Scientist: A glutamine on a strand of the target sits amid the site our nanobody covers. The target is an RND efflux pump membrane fusion protein barrel-sandwich domain-containing protein from Fastidiosibacteraceae.

Its sequence is: MPTSISYDKSNSTYASLFPIQKASLSSPMTGVIQKINFRPGDQFKQGDVLVQFDCEEVDLKSKRAQAEIDAASAQLDSTTELMRLNSASKIELAKAKSQFEIAKADLDIMKFQQKQCQVLAPYHGEVVHQSAEENETVKTDDPLIDIIDNRELEIKMYIPSIWLQHIKAQTPFTLQLDELPTERFQAVVTKVVGQIDPASQSILIYGKLASSDTTDKLTPQMLFSGMSGIAYFDLDTQATVNKE

The starting nanobody is: EVQLVESGGGVVQPGGSLRLSCAASGFTFSKYAMHWVRQAPGKGPEWVSSIMGLGSLRLYADSVKGRFTISRDNSKNTLYLQMNSLRPEDTALYYCARTGGNYIAVENFQRYIDYSSQGTLVTVSS

Colleague: Numbering runs sequentially along each chain, without an antibody scheme. Every structure and effect on binding here comes from computation, not experiment.

Scientist: The binder's K31 rests against the target's S212 and D213, forming a salt bridge with the latter. What does K31L do to the interaction?

Colleague: It is predicted to loosen it greatly, and no reliable pose emerges. Losing the charge pair may be the cost in this particular sequence. The start remains the running best.

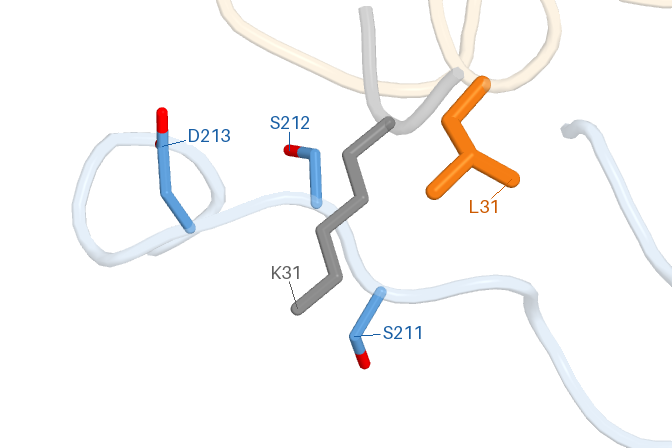
K31L beside target S211, S212 and D213, with the old side chain gray, the new one orange and target residues blue. Here and below, any dashes link polar atoms that lie close in one sampled model; the text goes by what most predictions agree on, which may be fewer bonds.

Scientist: The binder's N102 lies against target Q186, and their backbones share a hydrogen bond. Should N102Y bind worse than the running best?

Colleague: Yes, far worse by prediction, with no dependable placement. Tyrosine has the same backbone groups, so I suspect its bulky ring prevents the loop from lining them up.

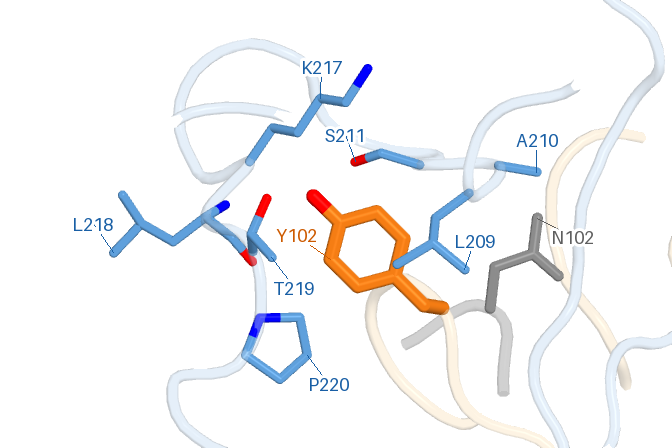
N102Y with target L209 to S211 and K217 to P220.

Scientist: The binder's G101 only grazes target S212. Might G101D be expected to bind more poorly?

Colleague: Yes, much poorer binding is expected, and the pose is uncertain. The loop may need glycine's flexibility, or the added acid may sit badly near target D216.

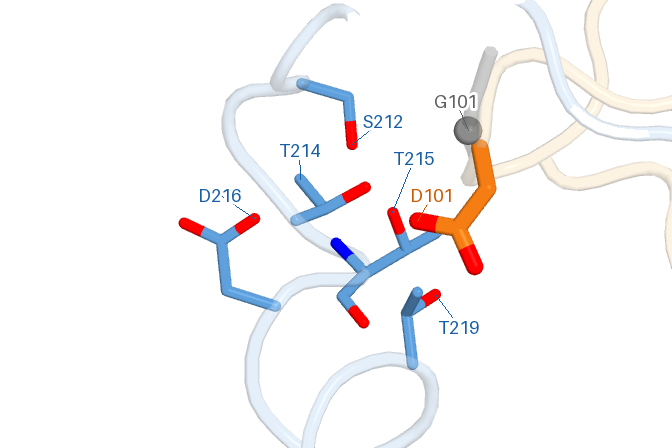
G101D laid onto the earlier design's pose, with target S212, T214, T215, D216 and T219.

Scientist: Back to the binder's K31, on target S212 and D213. What's the verdict on K31R?

Colleague: Favorable: stronger predicted binding, so this design becomes the running best. Arginine keeps the S212 contact and the D213 salt bridge. Its broader charged group may pair more comfortably, though no new contact explains the gain.

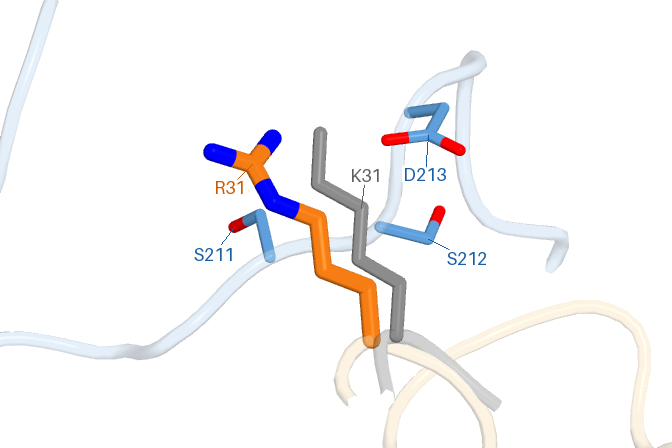
K31R with target S211, S212 and D213.

Scientist: The binder's S56 nestles against target P172, F173 and T174, hydrogen bonding to T174, Q186 and the F173 backbone. What's S56G likely to do to binding?

Colleague: Likely diminish it severely, and the model finds no convincing pose. Glycine removes the hydroxyl and frees the backbone, which probably unravels that hydrogen bond network.

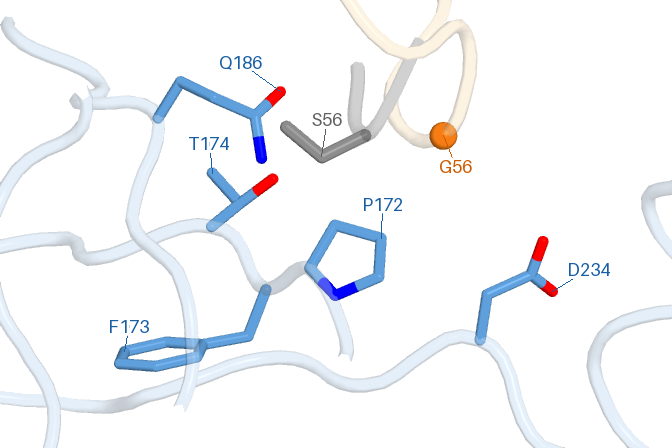
S56G with target P172, F173, T174, Q186 and D234.

Scientist: The binder's A105 just brushes target M1, T182 and E183. Does A105S compromise recognition?

Colleague: No, predicted recognition improves, and A105S joins K31R in the running best. Serine itself still only skims T182 and E183. Elsewhere, binder Y103 gains a hydrogen bond to the target's L218 backbone, and binder Y112 meets target P220. The benefit may therefore be indirect, through the way the loop settles.

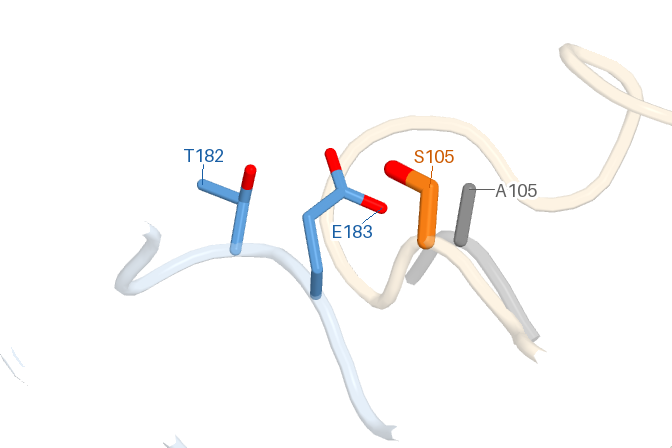
A105S with target T182 and E183.

Scientist: The binder's G100 has only glancing contact with target S212, T214 and D216. Tell me what G100K does to the interaction.

Colleague: Nothing notable; the modelled interaction holds, and the mutation is not kept. Lysine finds no lasting partner and the pose moves. Binder N102 gains a hydrogen bond to the target's S211 backbone, but the binder loses its R31 salt bridge, its Y32 contact with target S212 and its Y103 bond to target L218. These changes may roughly cancel.

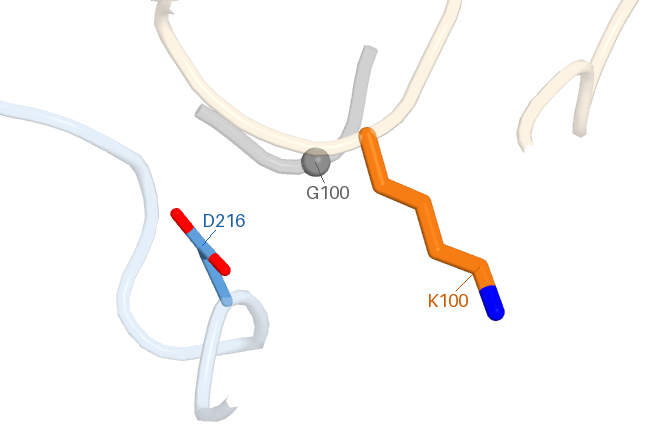
G100K with target D216.

Scientist: The binder's S105 skims target T182 and E183. Should S105Y bind worse than the running best?

Colleague: Yes, it is predicted to be far worse, without a trustworthy pose. Light contact need not mean spare room, and the ring probably does not fit.

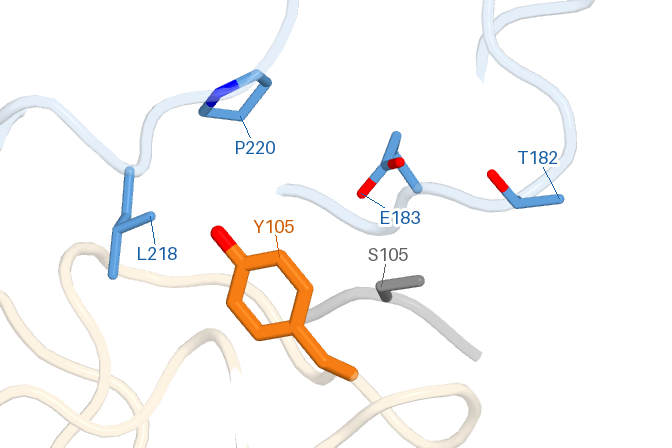
S105Y laid onto the earlier design's pose, with target T182, E183, L218 and P220.

Scientist: The binder's E107 leans on target T182. Might E107D bind more poorly?

Colleague: No, similar binding is expected, so E107 stays. Aspartate still reaches T182, suggesting that the extra length of glutamate matters little.

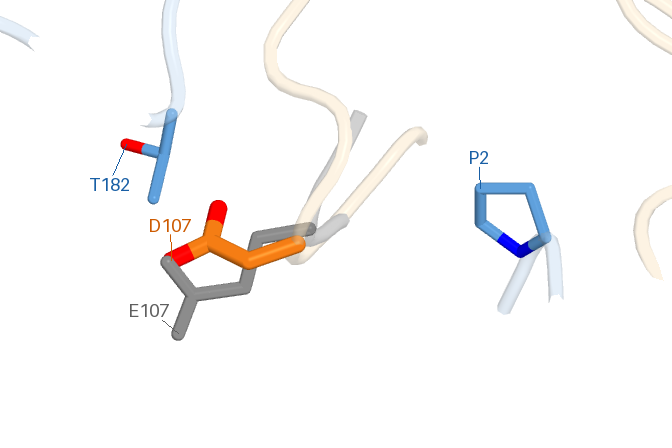
E107D with target P2 and T182.

Scientist: The binder's Y103 lies against target F185, T219 and P220 and hydrogen bonds to the L218 backbone. What's the verdict on Y103R?

Colleague: Unfavorable: weaker computed binding. Arginine contacts target E183, F185 and L218, forming a salt bridge with E183, and binder R58 gains another with target D234. However, the tyrosine's hydrogen bond goes, as does the contact between binder Y112 and target P220. The new charge pairs apparently cannot replace an aromatic ring on this partly nonpolar patch.

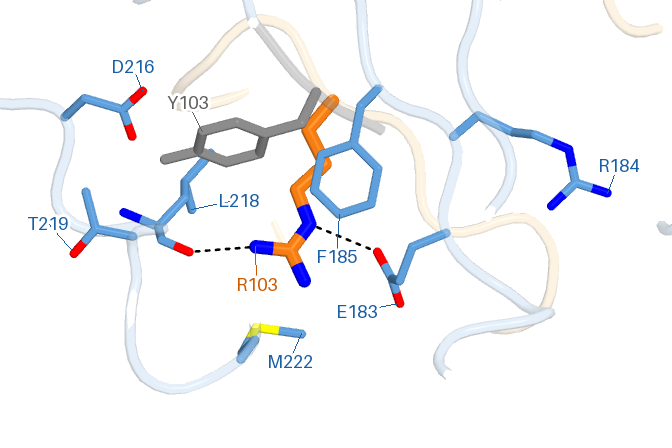
Y103R with target E183, R184, F185, D216, L218, T219 and M222.

Scientist: Returning to the binder's E107, against target T182, what's E107N likely to do?

Colleague: Likely nothing, by the prediction, and the running best stands. Asparagine keeps the T182 contact, so the charge seems dispensable. Binder Y103 now rests on target L218, giving up its hydrogen bond there and its contacts with T219 and P220 at no evident net cost.

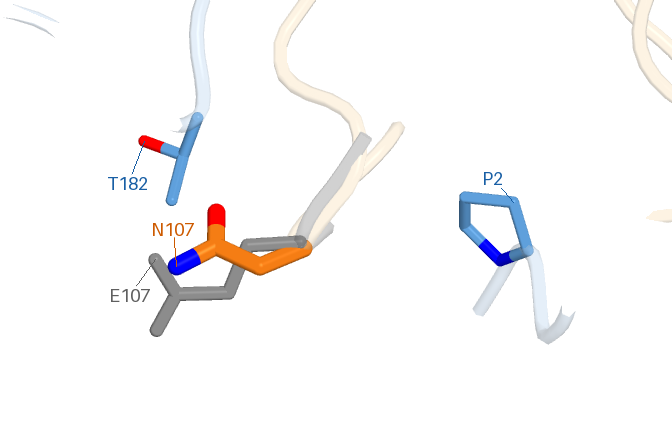
E107N with target P2 and T182.

Scientist: The binder's S105 sits lightly by target T182 and E183. Does S105I compromise recognition?

Colleague: Yes, modelled recognition is badly compromised, and no clear pose results. Isoleucine is branched and lacks a hydroxyl, so it may crowd or distort the loop.

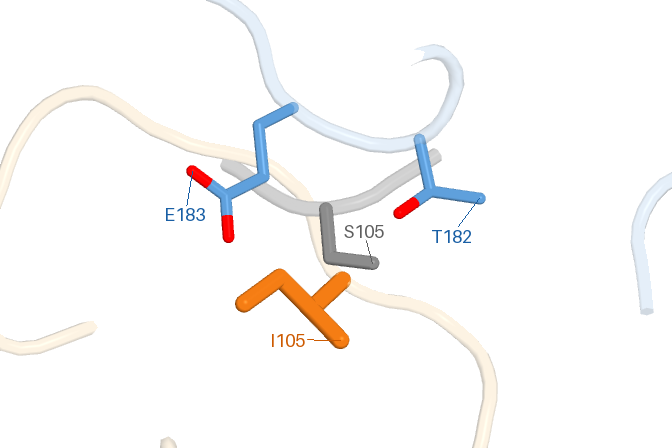
S105I with target T182 and E183.

Scientist: And what does S105F do, replacing that same serine beside target T182 and E183?

Colleague: It loosens the predicted interaction sharply, again leaving the placement unresolved. Since tyrosine and isoleucine fare similarly, size is the likeliest shared problem. The serine stays.

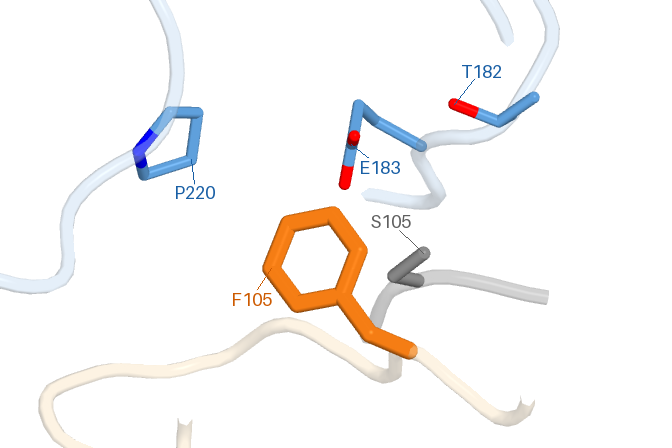
S105F laid onto the earlier design's pose, with target T182, E183 and P220.

Scientist: The binder's R31 touches target S212 and forms a salt bridge with D213. Should R31L bind worse than the running best?

Colleague: No, it is predicted to bind better, and it is carried forward. Leucine sits against target S211 and S212. Binder Y32 exchanges its contact with target S212 for a hydrogen bond to T215. Binder Y103 now hydrogen bonds to target D216 and rests on L218, leaving T219 and the L218 backbone.

Leucine here fares far worse in the starting sequence, and the two leucine designs differ only by A105S. I infer that the serine permits an arrangement in which the salt bridge is unnecessary.

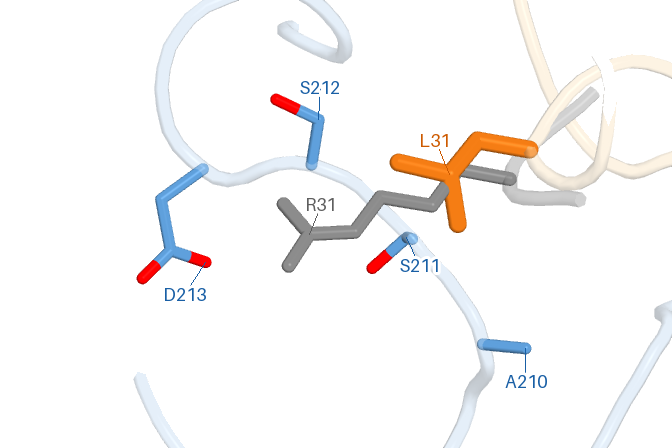
R31L with target A210, S211, S212 and D213.

Scientist: Which design is best overall?

Colleague: The one carrying K31L/A105S relative to the start. It is predicted to bind far better, with a confidently modelled interface.

Its sequence is: EVQLVESGGGVVQPGGSLRLSCAASGFTFSLYAMHWVRQAPGKGPEWVSSIMGLGSLRLYADSVKGRFTISRDNSKNTLYLQMNSLRPEDTALYYCARTGGNYISVENFQRYIDYSSQGTLVTVSS

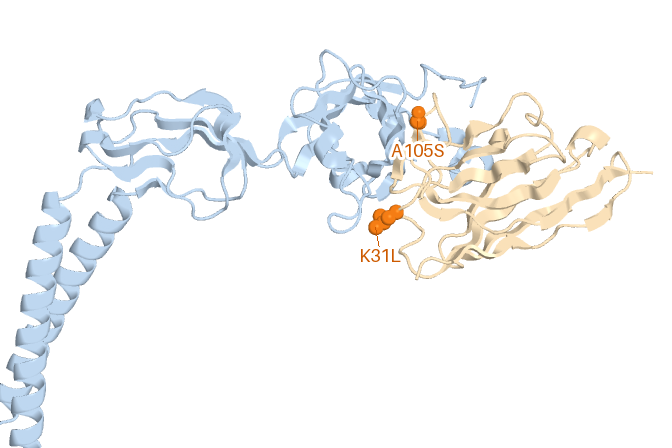
The whole final complex, with the target pale blue, the binder pale orange and the K31L/A105S side chains as orange spheres.

Scientist: So what does this target want from a binder?

Colleague: The predictions favor backbone pairing, with binder N102, I104 and V106 bonded to target Q186, R184 and T182 respectively. Alongside it, they favor a small hydroxyl side chain at binder position 56, reaching target T174 and Q186, and tyrosine over arginine at 103, against target F185, L218 and M222.

Binder position 105 does best with serine. With that in place, leucine beats arginine at 31; with alanine at 105, a positive residue is preferred there. Position 107 accepts glutamate, aspartate or asparagine. The predictions argue against bulk at binder 102 or 105, aspartate at 101 and glycine at 56.